Reading the interface of a minibinder for a Ralstonia E2/UBC family protein

The target is an E2/UBC family protein from Ralstonia, or possibly one domain of it: MALLLNDDYKRLAAQGLVWSEVSVCRFLILNDFPLPVGLYTVPRANILVIIEARYPEAGHDMFWTAPRLVRSDGASIPNTENSGSTHNHTVDGVEYHRWSRHWSDDMASRWIPGKSNVDTIMQRITWALSKSPLS

The starting design is a 68-residue minibinder: MSASERLRELAARVRAAMAGPMSFVDYLQLMAELMDLYHNGGLSPAGEEEVVELKDELEDRWQEQQAQ

Structure prediction before any mutation:
């Protein structure tokens, strides 16, 4: 059973993205997703998102990466999980590391049923990946 | 760089990007910068509204490009 709407899959395909789904767990995996240029020690990673049963009425919360991401500048990444954490998910022998991130209900980041879609998910994830550690 | 200067610079980059073809990576990067400026930029309410408008415009332009 598809996790997303037909238009979402059209959007993913139009971007040249490859994805997979684990329907029983409601995992959407975006394969080889581009990371912000130069910020991490790898240029791409797999991104796992859990699609809520109420989608598209409800958005997503948090995401997981494989591999664990390491900043090129050596900065730590807050609220992310290390290997073996009970908060991680393993799919086909690959461990996905949780990023605990939440998006507020403000005008720039709120989830709008009927408008928000898989592009919104990718925008949110890219923003989370792009944030600099600031003092 | 002041909040107003950051907004002016980002707005110019967004409008320049909308004038031609955008890569997926560039689109996501600009969207991420707009979200960051909104939340962490120290903008006035009017500046925040301008960011939301730019976000909507960029999304619309991206969808137009993808429909081609």
């Amino acid at each position: 059973m598809a996790l997303l709407l037909n238009d979402d899959y059209k959007r993913l395909a139009a971007q040249g993205l490859v994805w997979s789904e684990v329907s029983v767990c409601r995992f959407l995996i975006l394969n080889d997703f581009p990371l912000p240029v130069g910020l991490y020690t790898v240029p791409r990673a797999n991104i796992l998102v859990i699609i809520e049963a109420r989608y598209p009425e409800a958005g997503h919360d948090m995401f997981w990466t494989a591999p664990r991401l390491v900043r090129s500048d050596g900065a730590s990444i807050p609220n992310t999980e290390n290997s073996g954490s009970t908060h991680n998910h393993t799919v086909d022998g690959v461990e996905y590391h949780r990023w605990s991130r939440h998006w507020s209900d403000d005008m720039a980041s709120r989830w709008i049923p009927g408008k928000s879609n898989v592009d919104t998910i990718m925008q949110r994830i890219t923003w989370a990946l792009s944030k600099s550690p600031l003092s | 760089m002041s909040a107003s200067e950051r907004l002016r610079e980002l707005a110019a980059r967004v409008r320049a990007a909308m004038a031609g073809p955008m890569s997926f990576v560039d689109y996501l990067q600009l969207m991420a910068e707009l979200m960051d400026l909104y939340h962490n930029g120290g903008l006035s309410p009017a500046g925040e509204e301008e960011v939301v408008e730019l976000k909507d415009e960029l999304e619309d332009r991206w969808q137009e490009q993808q429909a081609q």

The binder meets the target with its second and third helices. Near the start of helix 2, binder F24 and L28 cover a largely hydrophobic patch that includes target L17, F33, P34 and M122. The middle of that helix crosses target Q123 and W127, and its far end reaches a target loop running through D106, M107, A108 and S109. Helix 3 runs alongside, touching the same loop as well as target K115, Q123, Q15 and R11.

All structures here come from computer models, and the effects on binding are predicted from them rather than measured. Each step is compared with the reference, the best design up to that point. Substitutions are always in the binder.

What does E59→R do in the middle of helix 3?

Result: The variant is predicted to bind more weakly. Binder E59 forms a hydrogen bond with target Q123, whereas arginine gives up that bond and brings a positive charge near target K115. The bond from binder Y27 to Q123 and the salt bridge from binder D56 to K115 also disappear. Charge repulsion probably unsettles this polar cluster.

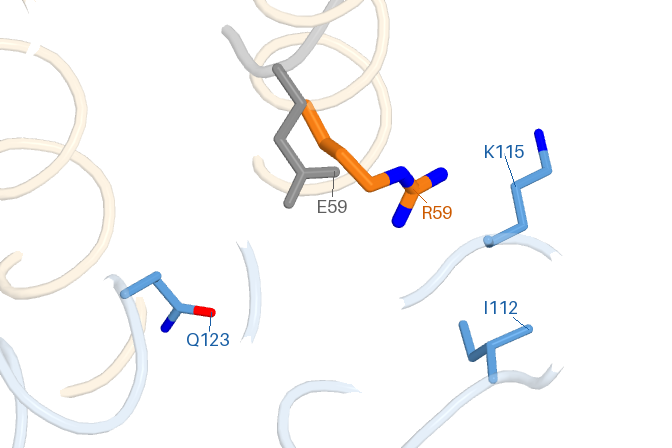
E59→R beside target I112, K115 and Q123, with the old side chain in gray, the new one in orange and target residues in blue. Only one of the repeated predictions is pictured each time, with dashes for its possible hydrogen bonds; the description keeps to bonds found in a majority of the models.

What about Y38→R, toward the end of helix 2?

Result: The predicted effect is negative. Tyrosine lies against target D106 and A108, while arginine reaches only A108. Binder V52 and K55 lose their hold on the same loop, and new contacts from binder M35 and D36 do not compensate. The broad aromatic ring may help seat the loop against both helices.

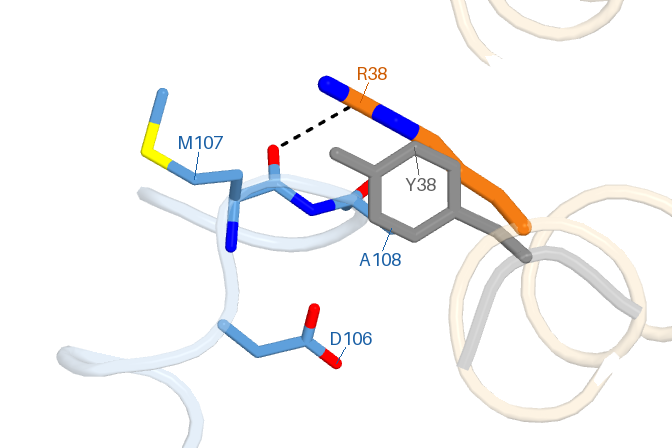
Y38→R with target D106, M107 and A108.

How does the design respond to K55→E, a charge reversal in helix 3?

Result: The modelled interaction gets much weaker. Lysine donates a hydrogen bond to the backbone of target A108. Glutamate still touches A108 but cannot donate such a bond, and binder Y27 also lets go of target Q123. A negative charge facing a backbone oxygen could be costly beyond the loss of the bond itself.

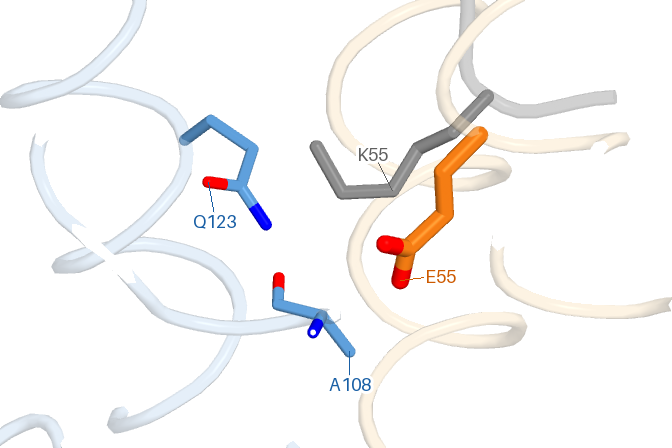
K55→E with target A108 and Q123.

Does L28→I, which moves a side-chain branch in helix 2, make a difference?

Result: Predicted binding is about the same, and the reference stays. Isoleucine covers target M122, Q123 and T126 just as leucine does. Binder M35 and D36 pick up contacts, while binder K55 loses its bond to target A108. That loss is tolerated here, which suggests it does not fully explain the previous step.

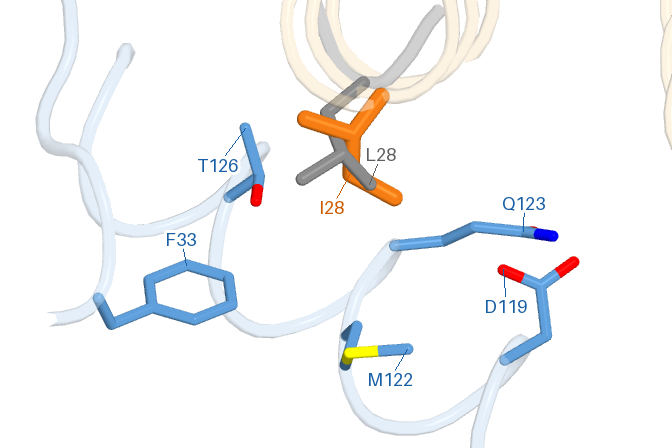
L28→I among target F33, D119, M122, Q123 and T126.

What happens with D36→S + H39→V, a turn apart on helix 2?

Result: The pair underperforms in silico. Aspartate only grazes target W127 and K131, and serine gains a hydrogen bond to W127. Valine keeps histidine's contact with W127 but cannot reproduce its bond to target D106, and the bond between binder Y27 and target Q123 goes too. These polar losses may outweigh the gain, though neither substitution can be blamed separately.

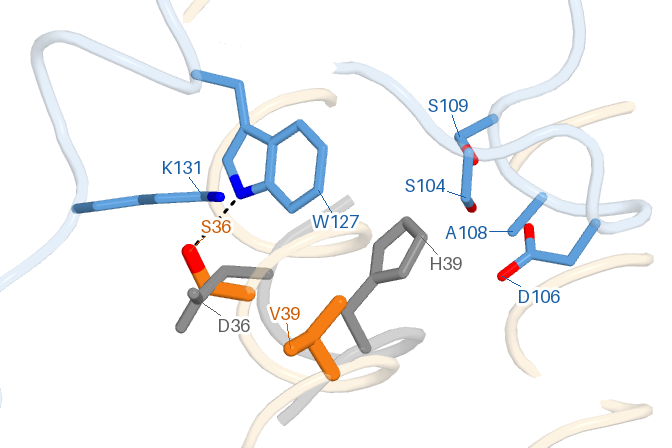
D36→S + H39→V with target S104, D106, A108, S109, W127 and K131.

How do the neighboring substitutions M35→Y + D36→E fare?

Result: The modelled interaction is essentially unchanged, so the pair is not kept. Tyrosine preserves methionine's contacts with target S109 and W127 and adds both packing and a hydrogen bond at target Q123. Glutamate, longer than aspartate, forms a hydrogen bond with W127. The added contacts bring no net benefit, so either both substitutions matter little or their effects cancel.

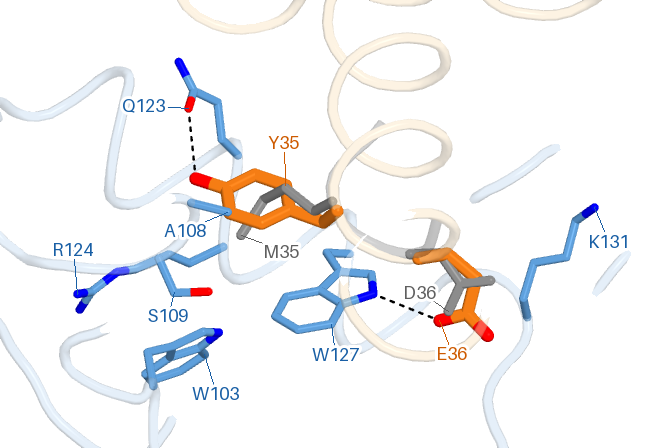
M35→Y + D36→E with target residues including S109, Q123, W127 and K131.

What follows from F24→L + A32→G, both in helix 2?

Result: Together they are predicted to impair binding. Leucine still meets target Q15, L17 and M122, but no longer reaches F33 and P34 as the phenylalanine ring does. Glycine removes the methyl group that rests on target T126 and W127, and binder Y27 loses its bond to target Q123. Thinner hydrophobic coverage is a likely cause, and glycine may also loosen the helix.

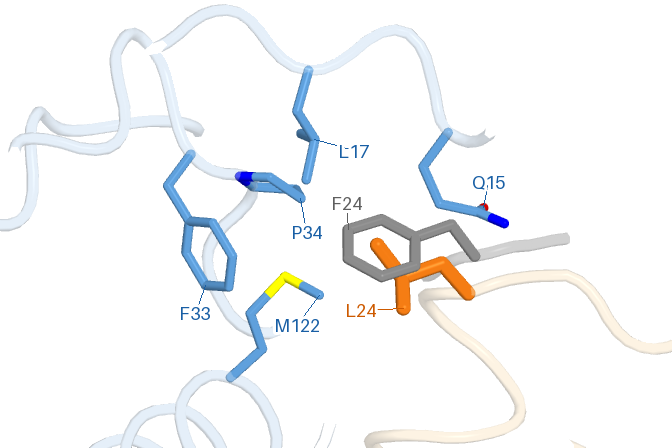
F24→L with target Q15, L17, F33, P34 and M122.

And what does A32→Q do on its own?

Result: This variant is predicted to bind more weakly. Glutamine touches target W127 and S130 in place of T126 and W127. Meanwhile binder L28 comes away from target M122, and Y27 loses its bond to target Q123. Alanine seems sized to let the helices sit close, and a longer side chain may nudge them out of alignment.

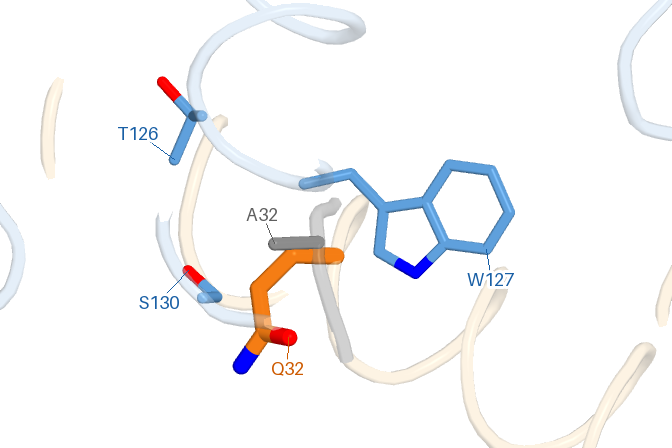
A32→Q with target T126, W127 and S130.

What is the effect of L28→Y + M35→W, which adds aromatic rings to helix 2?

Result: The predicted effect is strongly negative. In the reference, leucine fits against target M122, Q123 and T126, and methionine against S109 and W127. The variant cannot be placed reliably on the target, so its contacts are unknown. Crowding by one or both rings is a plausible explanation.

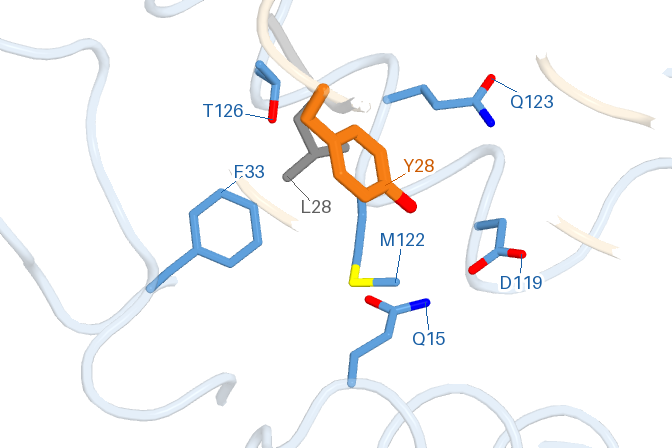
L28→Y with target Q15, F33, D119, M122, Q123 and T126.

How does M31→L + D36→F compare with the reference?

Result: It underperforms by a wide margin in silico. Binder M31 originally rests on target Q123, and D36 sits at the fringe of target W127 and K131. The model finds no dependable arrangement for the new complex, so contacts cannot explain the drop or assign it to either substitution.

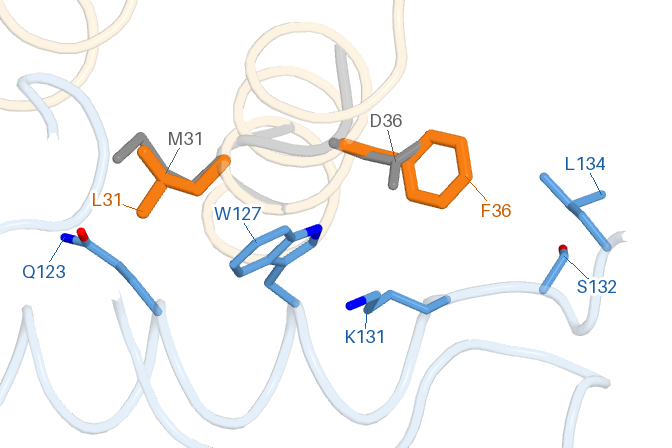
M31→L + D36→F overlaid on the reference pose, with target Q123, W127, K131, S132 and L134.

What does M31→I do alone, in the middle of helix 2?

Result: The variant is predicted to bind more tightly and becomes the reference. Isoleucine touches target Q123 as methionine does, but its neighbors adjust. Binder Y27 gains a hydrogen bond to target D119, binder K55 gains one to Q123, and binder M35 now leans on Q123. In exchange, K55 no longer packs against target A108, and binder D56 loses its salt bridge to target K115. The stiffer, branched side chain may help organize the residues around Q123.

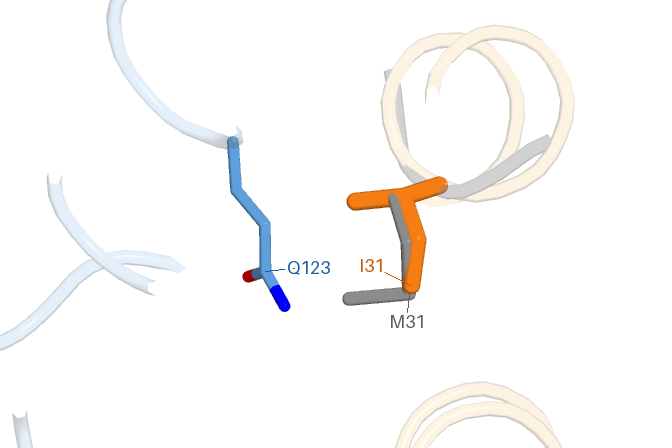
M31→I beside target Q123.

With I31 in place, what comes of L28→W + H39→K?

Result: The modelled interaction gets far weaker. In this reference, L28 contacts target F33, M122, Q123 and T126, while H39 bonds to target D106 and lies against D106 and W127. The variant's placement is too uncertain to read. Both designs with a large ring at binder position 28 fare poorly, which hints at limited room, although each carries a second substitution.

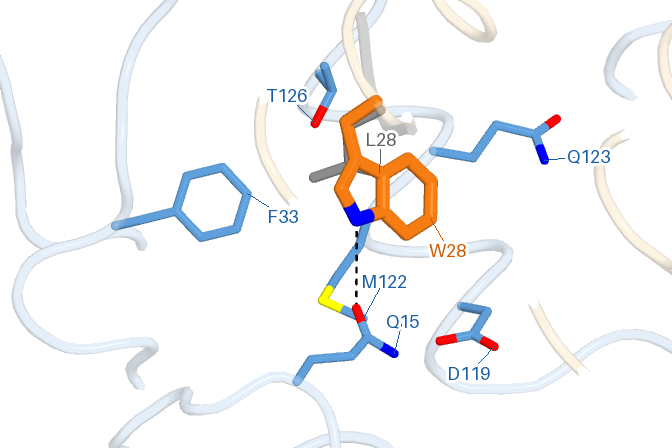
L28→W with target Q15, F33, D119, M122, Q123 and T126.

What happens when Y27→F removes a hydroxyl group from helix 2?

Result: The substitution is predicted to impair binding. Tyrosine forms hydrogen bonds with target D119 and Q123, whereas phenylalanine makes neither and only brushes Q123. Binder M35 also slips off Q123. In this setting the hydroxyl appears to be what ties the ring to a polar part of the target.

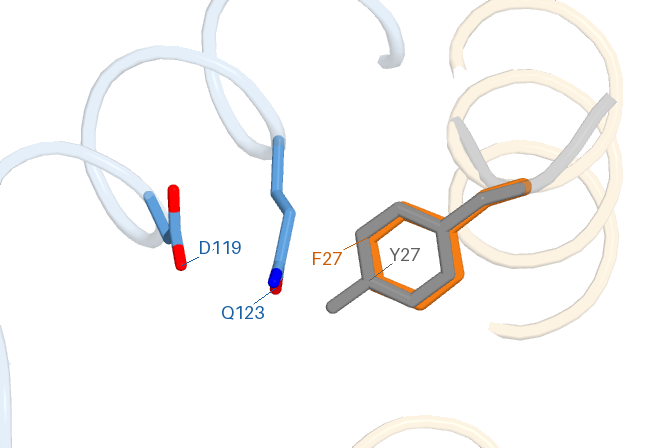
Y27→F with target D119 and Q123.

How does Q29→M play out at the rim of the interface?

Result: The predicted effect is roughly neutral, and the substitution is not carried forward. Glutamine hardly reaches target P36 and S130, while methionine settles against P36. Binder D36 gains a bond to target W127 and binder Y38 a contact with target M107, but binder H39 separates from target D106. The gains and losses may simply balance.

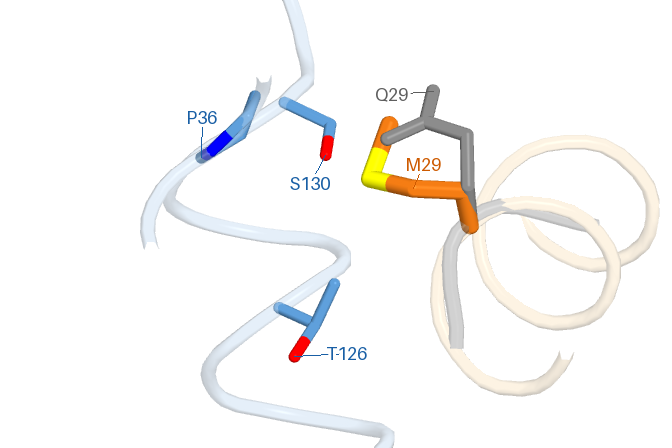
Q29→M with target P36, T126 and S130.

What about I31→N, which puts an amide opposite target Q123?

Result: The design underperforms in silico. Asparagine keeps the contact with Q123 and adds a hydrogen bond to it. Around it, however, binder Y27 loses its bond to target D119, L28 leaves target F33, and M35 shifts from target Q123 to A108. Gains such as a bond from binder Q63 to D119 do not make up the difference. Isoleucine's nonpolar shape seems more useful here than a direct hydrogen bond, and asparagine is also less suited to a helix.

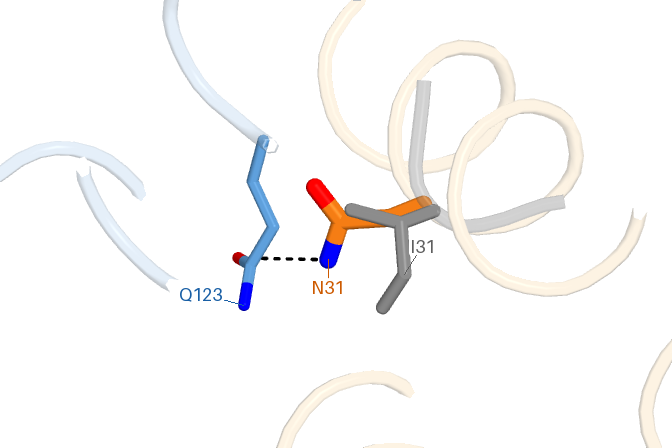
I31→N beside target Q123.

What does D36→E + Q63→N do, with one substitution in each contacting helix?

Result: The modelled interaction gets stronger, and both substitutions join I31 in the reference. Where aspartate only skims target W127, glutamate reaches far enough to accept a hydrogen bond from it. Asparagine keeps glutamine's bond to target R11 with a shorter side chain. Some contacts lapse: binder Y27 with target D119, L28 with target F33, and M35 with target Q123. The W127 bond is a tempting explanation, but it also appears in variants that do not improve, and the credit belongs to the pair.

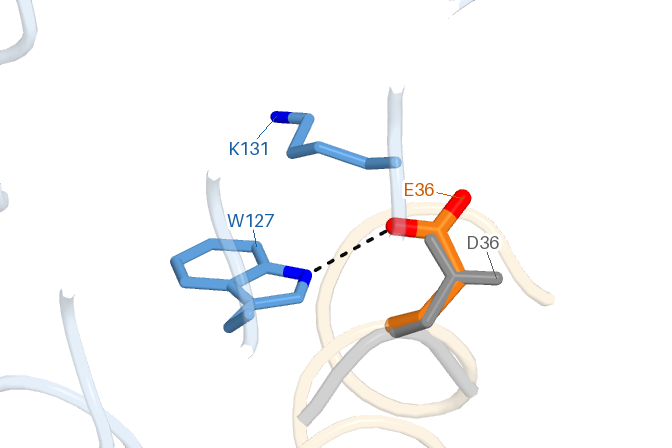
D36→E with target W127 and K131.

How does this reference respond to Y27→F + E59→N, both facing target Q123?

Result: The variant performs about equally in silico, and the reference is retained. Phenylalanine again gives up tyrosine's bond to Q123, while asparagine maintains the one made by glutamate. Y27 has no bond to target D119 in this reference, so its hydroxyl may now be cheaper to remove. Alternatively, N59 may offset the loss.

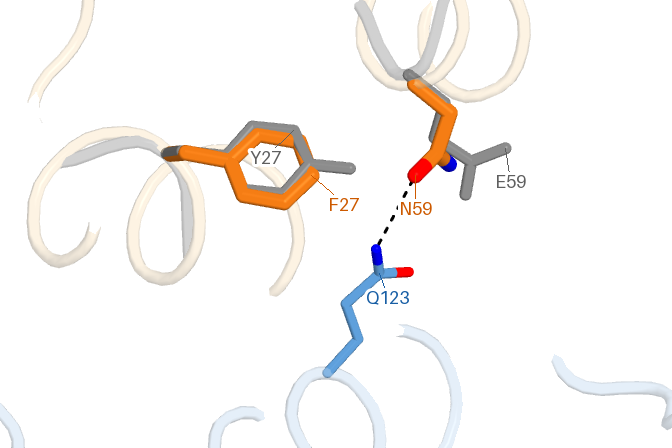
Y27→F + E59→N around target Q123.

What does M35→Y do alone, now that E36 is present?

Result: The predicted effect is negative. Tyrosine retains the contacts with target S109 and W127 and extends to A108 and Q123. Binder V52 also gains A108, but binder H39 no longer packs against target D106. The contacts do not clearly explain the result, though flexible methionine may fit better than a rigid ring. A cost from tyrosine, offset by glutamate, would also account for the earlier neutral pair.

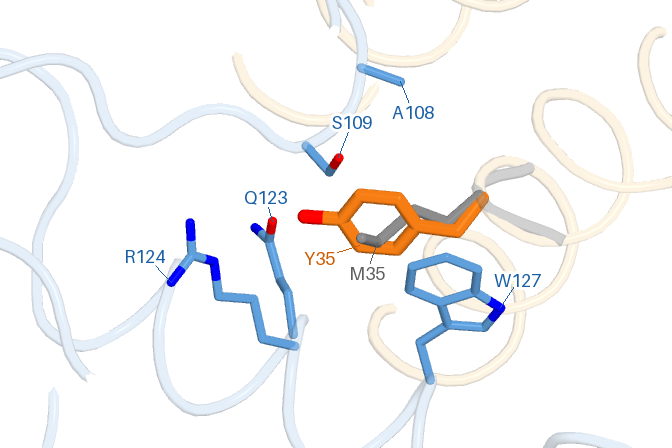
M35→Y with target A108, S109, Q123, R124 and W127.

What happens with I31→T + M35→Y, on successive turns of helix 2?

Result: The combination is predicted to bind more weakly. Threonine still touches target Q123, and tyrosine bonds to Q123 and contacts target A108 and W127 while leaving S109. Binder V52 and W62 gain contacts, but F24 loses target P34, H39 its packing against target D106, and E59 its bond to Q123. Since M35→Y is unfavorable alone, threonine's share is unclear.

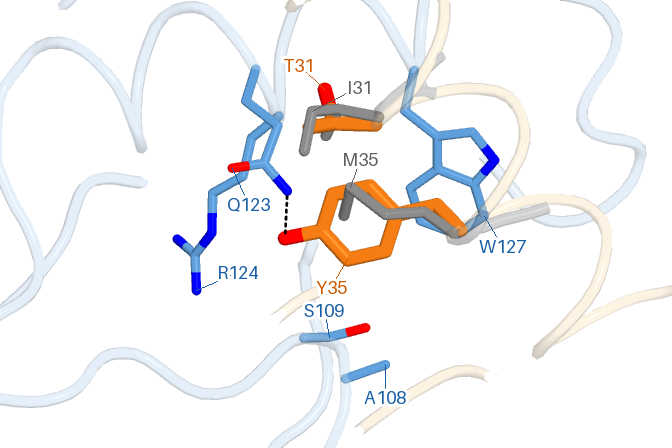
I31→T + M35→Y with target A108, S109, Q123, R124 and W127.

The best design overall carries M31→I + D36→E + Q63→N. It is predicted to bind much more tightly than the starting design, and its interface is modelled with confidence. Its sequence is: MSASERLRELAARVRAAMAGPMSFVDYLQLIAELMELYHNGGLSPAGEEEVVELKDELEDRWNEQQAQ

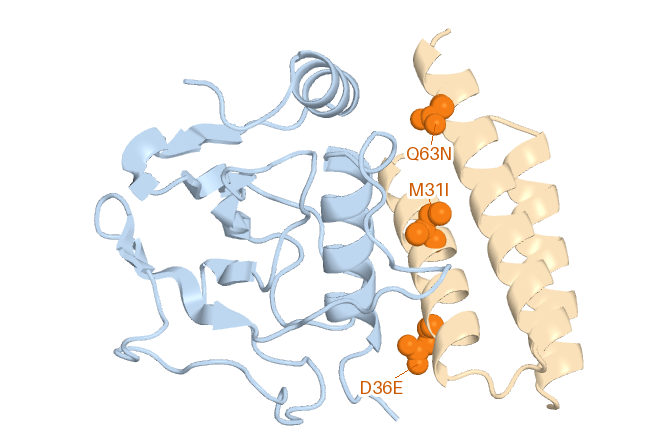
The final complex, with the target in pale blue, the binder in pale orange and the side chains from M31→I + D36→E + Q63→N as orange spheres.

For this target, the predictions favor a closely fitted, mostly nonpolar face on binder helix 2. F24 spreads an aromatic ring over the patch around target F33 and M122, and either leucine or isoleucine suits position 28. Isoleucine is the best residue tried at 31, opposite target Q123. A small alanine at 32 and a flexible methionine at 35 lie against target W127, while the ring of Y38 supports the neighboring target loop.

Around that face, the predictions favor well-placed polar groups: binder Y27 and E59 toward target Q123, K55 toward the backbone of target A108, and H39 toward target D106 and S109. E36 and N63, favored as a pair, bond to target W127 and R11 respectively. The predictions argue against reversing the charge at binder positions 55 or 59, and against arginine at 38, asparagine at 31, glutamine at 32 and tyrosine at 35. Large rings at 28 or 36 and smaller side chains at 24 and 32 also look risky, though that evidence comes only from paired substitutions. An added contact is no guarantee of tighter predicted binding, so each substitution is best judged together with what happens to its neighbors.